The target was the RsbT co-antagonist protein RsbRD N-terminal domain-containing protein from Desulfovibrionales.

Target sequence: MELQKFLTDNHHAICAQWAEAIIKTYPEEGAKFFSGSSNQFANPVGHTFRNNVERIYKILLSQADVAECSTDLDGILRIRAVQGFAPSVALSFLPALKEIVRRQLEKAYPAEQPDSMLYDWNTRVDRLTMLGFDLYMNCRELLWKQKANQLYSRTHKLLERANLLKDEEVAG

Starting nanobody (VHH), numbered sequentially along the chain: QVQLVESGGGLVQAGGSLRLSCAASGSILFILNMGWYRQAPGKQRELVAAINFDGDIYYADSVKGRFTLSRDNAKNTVYLQMNSLKPEDTAVYYCNVIGPGIYWGQGTQVTVSS

Predicted complex (target, then binder):
């Protein structure tokens, strides 16, 4: 049994389960919405989850550096950062790929020991998870910076009304 | 928190033109789609046109060739140029922005008289 052939032959099933791992982190109503309409213009969040994991999976199957996943992974993680997920929840779908693949191998080949076959694959997924952490933190830092700028602008206006600011002007 | 400001509706004769605009402001770090829905009296709200992050544009079949959606990324604004207007285009037009959440404008009335 060749792992590369298995991963290629089963990519639709694996990617469907991988997108579902993202959607399952949402409350029931959100999960139903993102599982709904296939029209990307009516349900772009669900479309992004499904489409981007497909593209990431193809890169993982290639010999390319996992850094090539950055654009597609960032598209997912920006959504989750703005939605305010804790990092462990927002990133949980990345290590979940290891379990998804392991379960698919165990189902297809119950007599084999899949862990030894998966070492290099799991190492690639771990590198992807570390990339995801970096991208998620960048998204959170940008959001924090935006909130800090909004607070600064509001506080500056309040202090101007109270005549408590020095002569310096701050663009809001 | 995304705020939407719509403009450009009004009364026009059949065959005429209108241009709708919708400016998005606020926490707009990530916008997946911007576009327009419409709702005629007694009908359900329908998607008219939308542009995604990649610049792909969708048009409903009923407006293809007559309506043109465009976007100014610097202003986070979409425009809907509506030409060859028909009485059946009469509706309230809603700006829609989709990102982490779904945001709607207050609606602008378009009335096409025969």
């Amino acid at each position: 049994m060749e792992l590369q052939k298995f991963l290629t032959d089963n990519h639709h099933a694996i990617c469907a389960q991988w997108a579902e791992a993202i959607i399952k982190t949402y409350p029931e109503e959100g999960a139903k919405f993102f599982s709904g309409s296939s029209n990307q213009f009516a349900n772009p969040v669900g479309h992004t989850f499904r489409n981007n994991v497909e593209r990431i999976y193809k890169i993982l199957l290639s010999q390319a550096d996992v850094a090539e996943c950055s654009t597609d992974l960032d598209g997912i993680l920006r959504i989750r950062a703005v939605q305010g997920f804790a990092p462990s929840v927002a990133l949980s779908f990345l290590p979940a790929l290891k379990e998804i693949v392991r379960r698919q191998l165990e189902k297809a080949y119950p007599a084999e020991q899949p862990d030894s076959m998966l070492y290099d694959w799991n190492t690639r997924v771990d590198r992807l998870t570390m990339l995801g952490f970096d991208l998620y933190m960048n998204c959170r830092e940008l959001l924090w910076k935006q909130k800090a700028n909004q607070l600064y602008s509001r506080t500056h206006k309040l202090l101007e009304r109270a005549n408590l600011l020095k002569d310096e002007e701050v663009a809001g | 928190q995304v705020q939407l400001v719509e403009s450009g509706g009004g009364l026009v004769q059949a065959g005429g033109s209108l241009r709708l605009s919708c400016a998005a402001s606020g926490s707009i770090l990530f916008i997946l789609n911007m576009g327009w829905y419409r709702q005629a009296p007694g009908k359900q709200r329908e998607l008219v046109a939308a542009i995604n992050f990649d610049g792909d544009i969708y048009y409903a079949d009923s407006v293809k060739g007559r309506f043109t959606l465009s976007r100014d990324n610097a202003k986070n604004t979409v425009y809907l140029q509506m030409n060859s207007l028909k009485p059946e285009d009469t509706a309230v037009y809603y700006c829609n922005v989709i990102g982490p959440g779904i945001y709607w404008g207050q609606g602008t009335q378009v009335t096409v008289s025969s």

All structures and changes in binding described here were predicted by computation, and none was measured experimentally.

## Mutant 1: F30P+N52H

The starting nanobody had no reliable pose on the target, so no contacts could be assigned to Phe30 in CDR1 or Asn52 in CDR2. The double mutant F30P+N52H ranked worse and was set aside. Its placement was also uncertain, which left the result without a structural explanation.

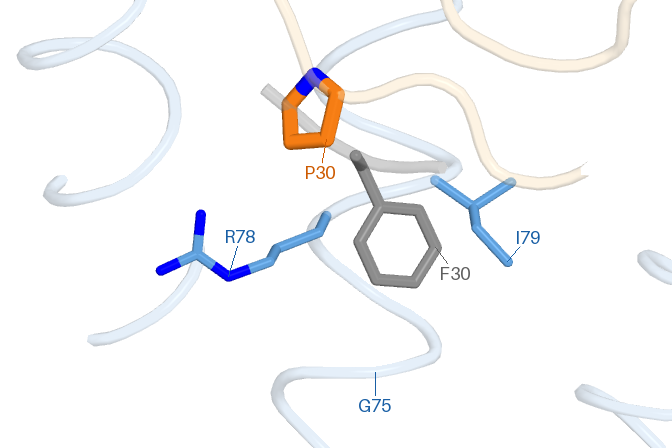
F30P near target Gly75, Arg78 and Ile79, with the old side chain in gray, the new one in orange and target residues in blue. These views use one predicted model apiece and draw its polar contacts as dashes; the text counts only contacts that most of the models share.

## Mutant 2: L32F+D56N

L32F+D56N put an aromatic ring into CDR1 of the starting design and removed a negative charge from CDR2, at positions with no established contacts. The calculation disfavored the pair. No dependable binding geometry emerged, and the effects of the two mutations could not be separated.

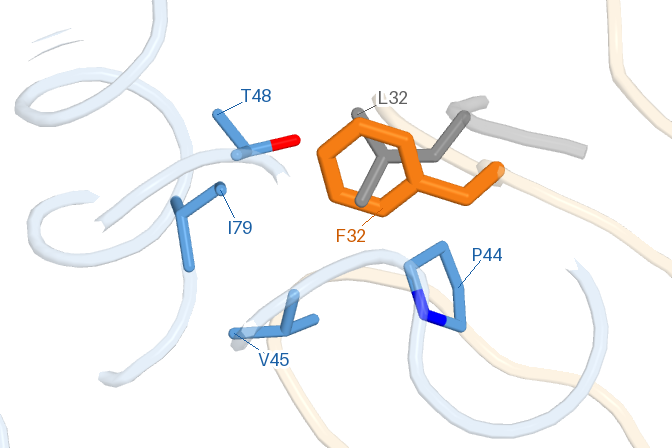
L32F with target Pro44, Val45, Thr48 and Ile79.

## Mutant 3: A50G+I98T

A50G+I98T removed the methyl group of Ala50 in CDR2 and replaced Ile98 in CDR3 with a smaller, polar residue; neither had a known target partner. This mutant was a poorer predicted binder than the starting design, which was retained. Again, the pose was too uncertain to show why.

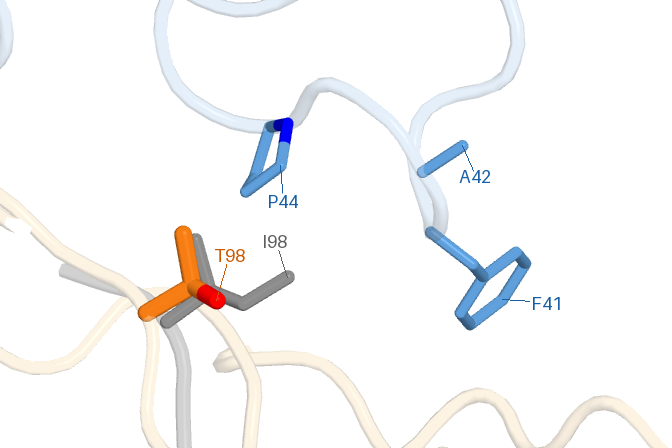
I98T with target Phe41, Ala42 and Pro44.

## Mutant 4: N33S+F53D

N33S+F53D shortened a polar side chain in CDR1 and exchanged a CDR2 aromatic ring for a carboxylate, at two more sites without defined contacts. The mutant ranked better and became the best design so far.

The nanobody now adopted a defined pose, in which Ser33 formed a hydrogen bond to the backbone of Phe41 in a target loop, while Asp53 made no persistent contact. A short hydroxyl side chain may suit a close approach to that backbone, although neither mutation was tested alone.

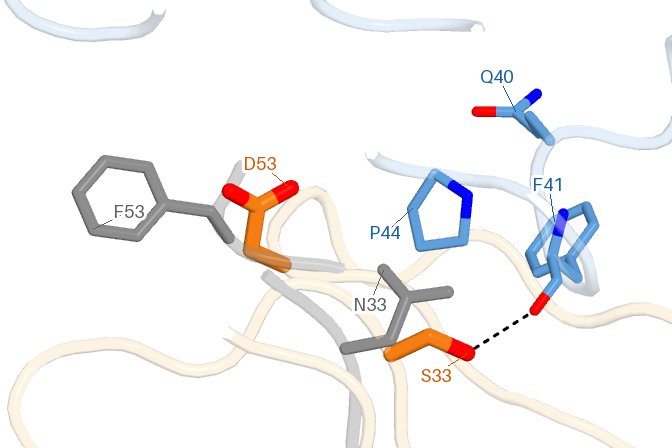
N33S+F53D with target Gln40, Phe41 and Pro44.

## Mutant 5: S33L

S33L replaced the newly introduced serine, which was hydrogen-bonded to the backbone of target Phe41. The mutation was predicted to destabilize the complex severely, and Ser33 was kept. The nanobody could no longer be placed reliably. Leucine has no side-chain hydrogen-bonding group and was probably also too large to sit so near the target loop.

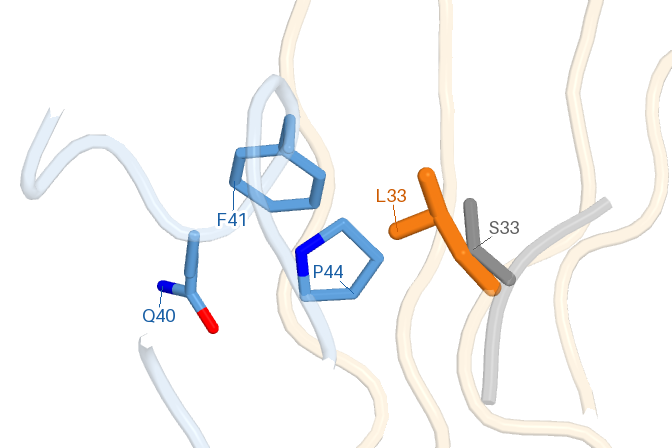
S33L with target Gln40, Phe41 and Pro44.

## Mutant 6: L32I

L32I exchanged CDR1 Leu32, which rested against target Pro44 and Val45, for its isomer. It ranked far worse than the best design so far and gave no trustworthy pose. Because size and hydrophobicity were essentially conserved, shape was the likely cause: isoleucine branches next to the backbone and may not fit where leucine did.

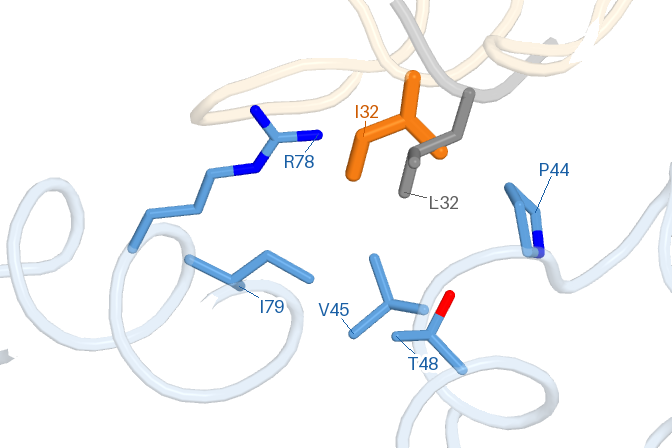
L32I with target Pro44, Val45, Thr48, Arg78 and Ile79.

## Mutant 7: I98L

I98L made the reverse exchange in CDR3, where Ile98 touched target Pro44. This mutant was predicted to bind better, and the mutation was carried forward with N33S+F53D.

Leu98 kept the Pro44 contact and also reached target Ala42. Elsewhere, binder Ser33 and framework Leu47 gained packing against target Phe41, and binder Pro100 against target Ile79. Moving the branch point outward apparently let the nanobody settle more closely around the target loop.

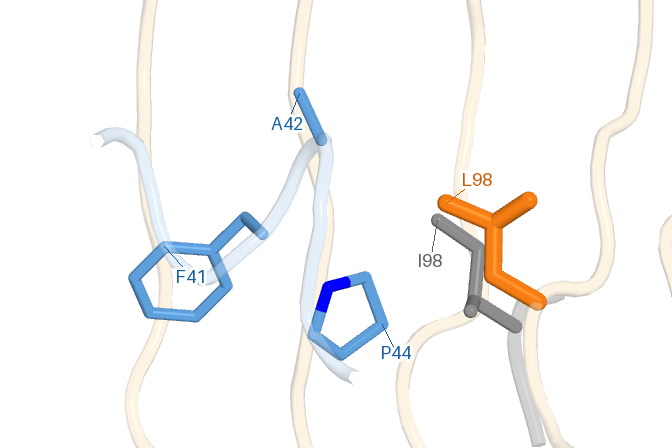
I98L with target Phe41, Ala42 and Pro44.

## Mutant 8: F30Y+N52L

F30Y+N52L added a hydroxyl to Phe30, which lay against target Arg78 and Ile79, and put a nonpolar residue in place of Asn52, which touched target Phe41. The combination was disfavored by the calculation and was not kept.

The pose shifted, bringing Tyr30 to target Val82 and Leu143, and Leu52 to target Pro44. Binder Leu29 traded target Val82 for Lys147, binder Leu32 traded target Pro44 for Val82, and binder Tyr37 met target Phe33. The hydrogen bond from binder Ser33 disappeared. The new contacts seemingly failed to compensate for those lost, but either mutation could have driven the shift.

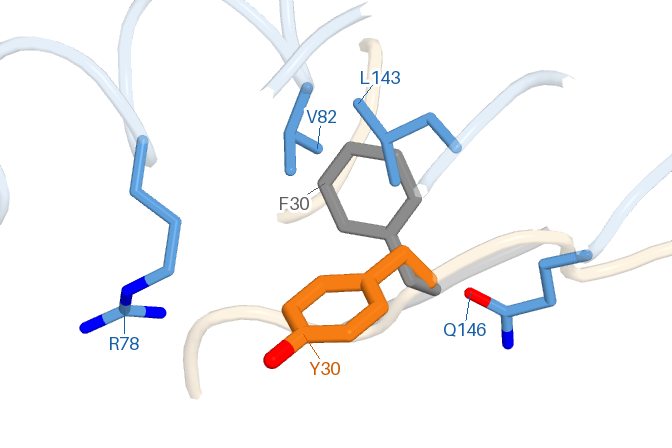
F30Y with target Arg78, Val82, Leu143 and Gln146, with the previous binder superimposed on the new pose.

## Mutant 9: A50V

A50V added two methyl groups to Ala50, a CDR2 residue in contact with target Phe41. The result was a much poorer predicted binder, with no well-defined pose. Several binder residues surrounded Phe41, and a branched side chain at position 50 probably took up space that the target's ring needed.

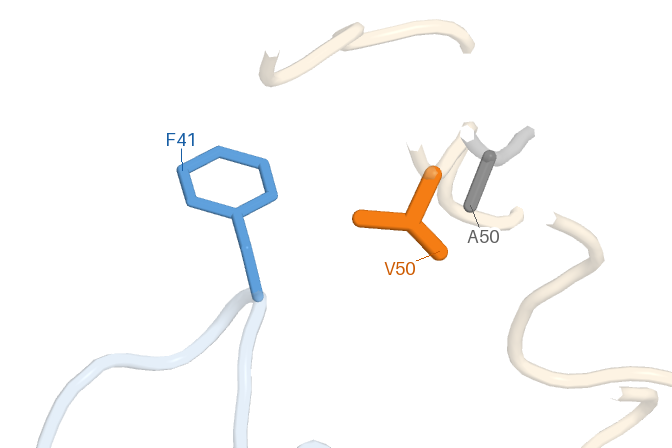
A50V beside target Phe41.

## Mutant 10: L29R

L29R introduced a long, positively charged side chain in CDR1, where Leu29 contacted target Val82 and Leu143. The mutant ranked far worse, so leucine stayed.

Arg29 retained both contacts and added a hydrogen bond to target Gln146, while binder Leu32 gained contact with target Val45. The contacts therefore did not explain the outcome. One possibility was the cost of holding a charge against two hydrophobic side chains.

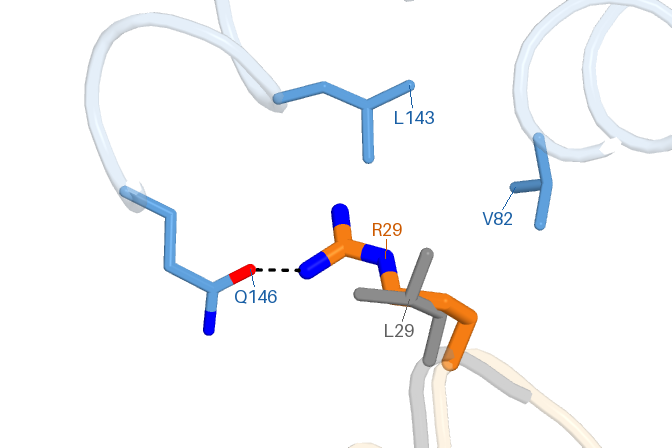
L29R with target Val82, Leu143 and Gln146.

## Mutant 11: G101L

G101L added a side chain at CDR3 Gly101, which had no consistent contact with the target. The mutation was predicted to stabilize the complex and joined N33S+F53D+I98L in the best design so far.

Leu101 packed against target Val82, and binder Ser27 gained a hydrogen bond to target Gln150. The leucine likely helped by covering more of a hydrophobic helix surface that glycine could not reach.

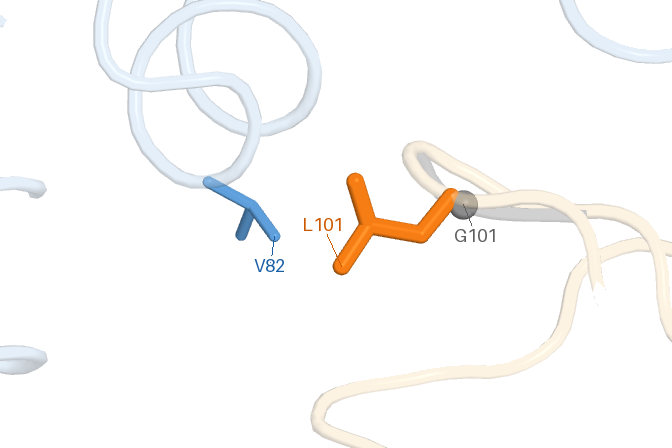
G101L beside target Val82.

## Mutant 12: F30Y+A50K

F30Y+A50K altered Phe30, by now in contact with target Arg78, Ile79 and Val82, together with Ala50 next to target Phe41. The calculation strongly disfavored this mutant and gave it no reliable placement. A long, charged lysine beside Phe41 was a plausible cause, given that even valine had been poorly tolerated there, but Tyr30 may have contributed.

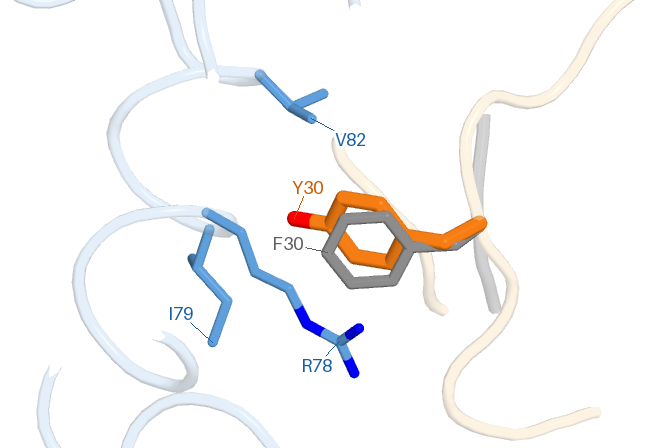
F30Y with target Arg78, Ile79 and Val82, with the mutant superimposed on the earlier design's pose.

## Mutant 13: P100E

P100E replaced CDR3 Pro100, which packed against target Ile79 and Val82 and formed a hydrogen bond through its backbone to target Gln83. The mutant was predicted to bind far worse, and its pose became uncertain. Proline probably supplied both a compact nonpolar surface and a restrained loop shape, whereas glutamate brought flexibility and charge to a hydrophobic patch.

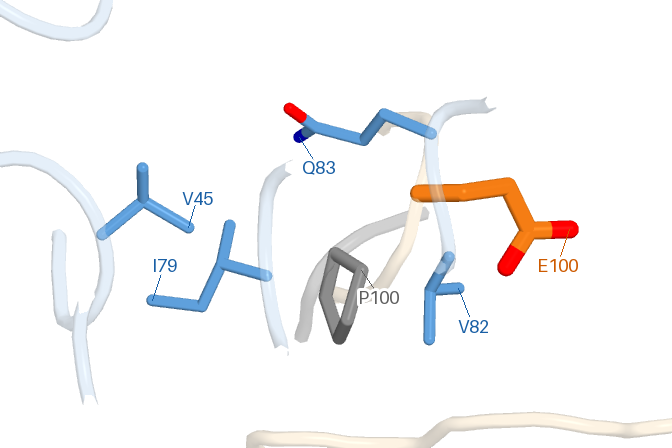
P100E with target Val45, Ile79, Val82 and Gln83.

## Mutant 14: F30L+Y58R

F30L+Y58R removed two aromatic rings: that of Phe30, on target Arg78, Ile79 and Val82, and that of CDR2 Tyr58, on target Phe41. The pair ranked worse than the best design so far.

Leu30 kept Arg78 and Ile79 but not Val82, and Arg58 still touched Phe41. Binder Pro100 gained packing against target Gln83, but binder Leu47 lost target Phe41 and Ala42. Less complete coverage of both patches may have been responsible, with the share of each mutation unresolved.

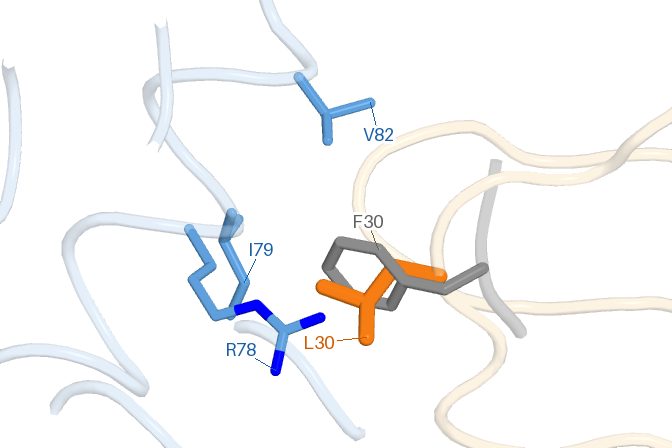
F30L with target Arg78, Ile79 and Val82.

## Mutant 15: F30G+P100E

F30G+P100E changed two residues that shared target Ile79 and Val82 as partners, with Phe30 also touching Arg78 and Pro100 bonding to Gln83. Together they were predicted to destabilize the complex greatly. No dependable pose remained. P100E alone had done the same, so this mutant revealed little about glycine at position 30.

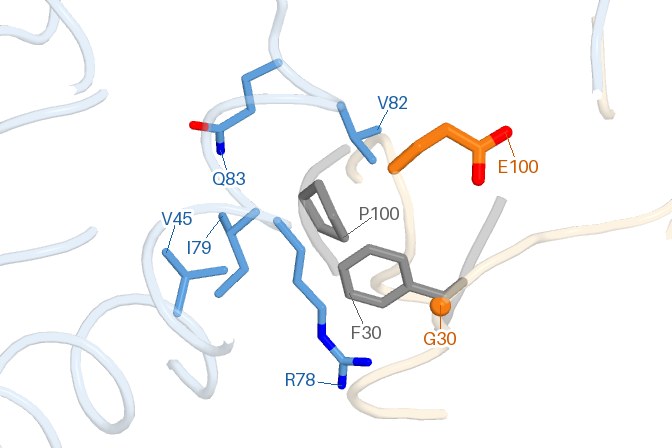
F30G+P100E with target Val45, Arg78, Ile79, Val82 and Gln83, with the mutant superimposed on the earlier design's pose.

## Mutant 16: N52Y+Y58V

N52Y+Y58V enlarged one CDR2 neighbor of target Phe41 and shrank another. This mutant was a far poorer predicted binder and could not be positioned with confidence. Tyr52 may have crowded the target's ring, or Val58 may have been too short to support it; the double mutation did not distinguish these possibilities.

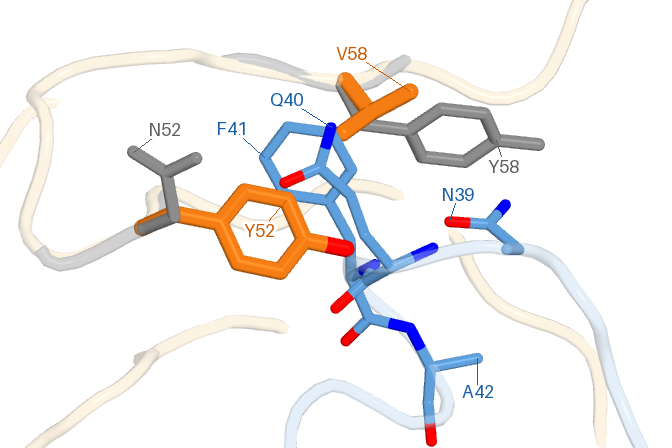
N52Y+Y58V with target Asn39, Gln40, Phe41 and Ala42, with the mutant superimposed on the earlier design's pose.

## Mutant 17: F30G+A50G

F30G+A50G stripped the side chains from Phe30, which covered target Arg78, Ile79 and Val82, and Ala50, which met target Phe41. It ranked far worse and was discarded.

Gly30 made no lasting contact, and Gly50 only grazed Phe41. Binder Ser27 lost its hydrogen bond to target Gln150, and binder Leu29 and Leu47 lost target Leu143 and Ala42, respectively. Reduced nonpolar packing, perhaps with added backbone flexibility, appeared to loosen the interface beyond the mutated sites.

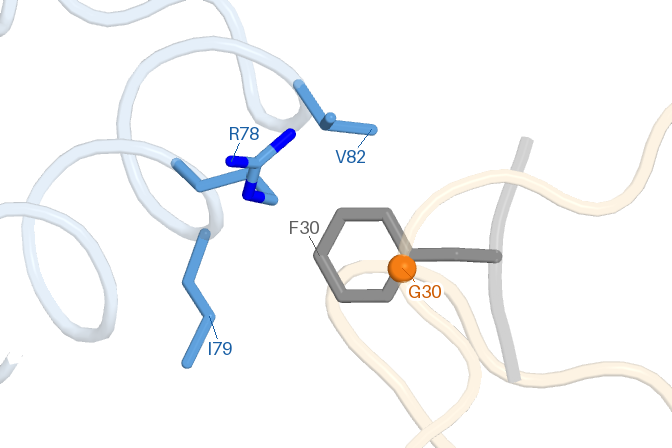
F30G with target Arg78, Ile79 and Val82.

## Mutant 18: A50S

A50S added a hydroxyl to Ala50 at its contact with target Phe41. Predicted binding was essentially unchanged, and alanine was retained.

Ser50 still packed against Phe41, although binder Ser27 lost its hydrogen bond to target Gln150 and binder Leu47 lost contact with target Ala42. Compared with A50V, this suggested that small size mattered more than hydrophobicity at position 50.

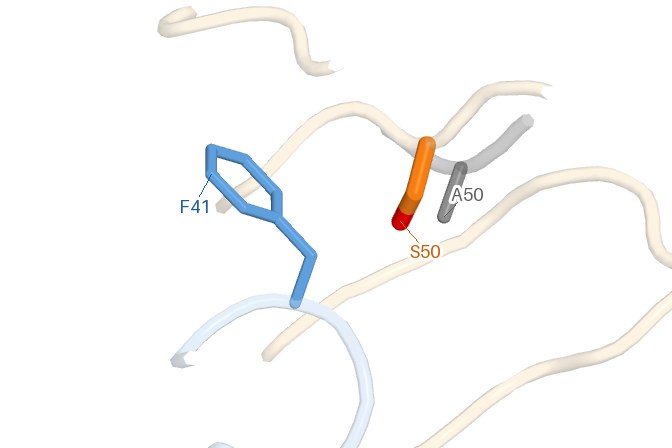
A50S beside target Phe41.

## The final design and what the predictions favored

The best design overall was mutant 11, carrying N33S+F53D+I98L+G101L. It ranked far better than the starting nanobody and had a confidently predicted interface.

Final sequence: QVQLVESGGGLVQAGGSLRLSCAASGSILFILSMGWYRQAPGKQRELVAAINDDGDIYYADSVKGRFTLSRDNAKNTVYLQMNSLKPEDTAVYYCNVLGPLIYWGQGTQVTVSS

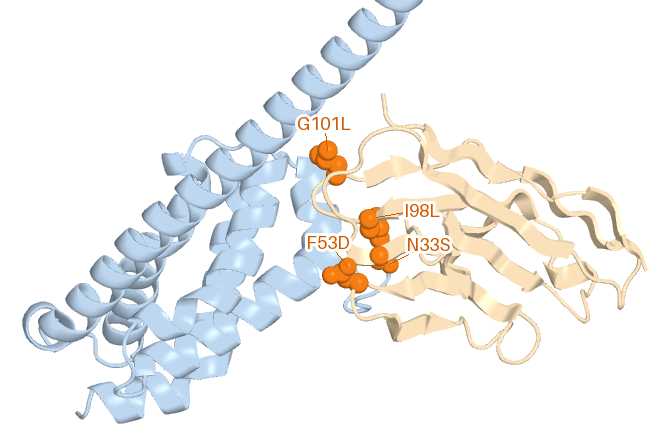
The whole final complex, with the target in pale blue, the binder in pale orange and the side chains that differ from the start as orange spheres.

The predictions favored a binder that engaged two largely hydrophobic areas of the target. The first comprised Phe41 and Ala42 in a loop and the adjoining helical Pro44 and Val45. Binder Ser33, Leu47, Ala50, Asn52, Asp56 and Tyr58 surrounded Phe41. Here the calculation preferred a small hydrogen-bonding residue at position 33 and alanine or serine at position 50. At binder positions 32 and 98, both against target Pro44, it preferred leucine to isoleucine.

The second area was the helical surface formed by target Arg78, Ile79, Val82, Gln83 and Leu143. The favored binder residues there were nonpolar: leucine at 29 and 101, proline at 100 with its backbone hydrogen bond, and phenylalanine at 30. Support for Phe30, as for Asn52 and Tyr58, was less direct, because these were replaced only in double mutants. At the margins, binder Ile102 touched target Phe33 but was never varied, and the hydrogen bond from binder Ser27 to target Gln150 appeared dispensable.

The predictions argued against added bulk at binder positions 33 and 50, charge at 29 and 100, and paired glycine substitutions that removed packing side chains. They favored small residues where the target's Phe41 loop came closest, and nonpolar side chains of matching shape over its neighboring helices.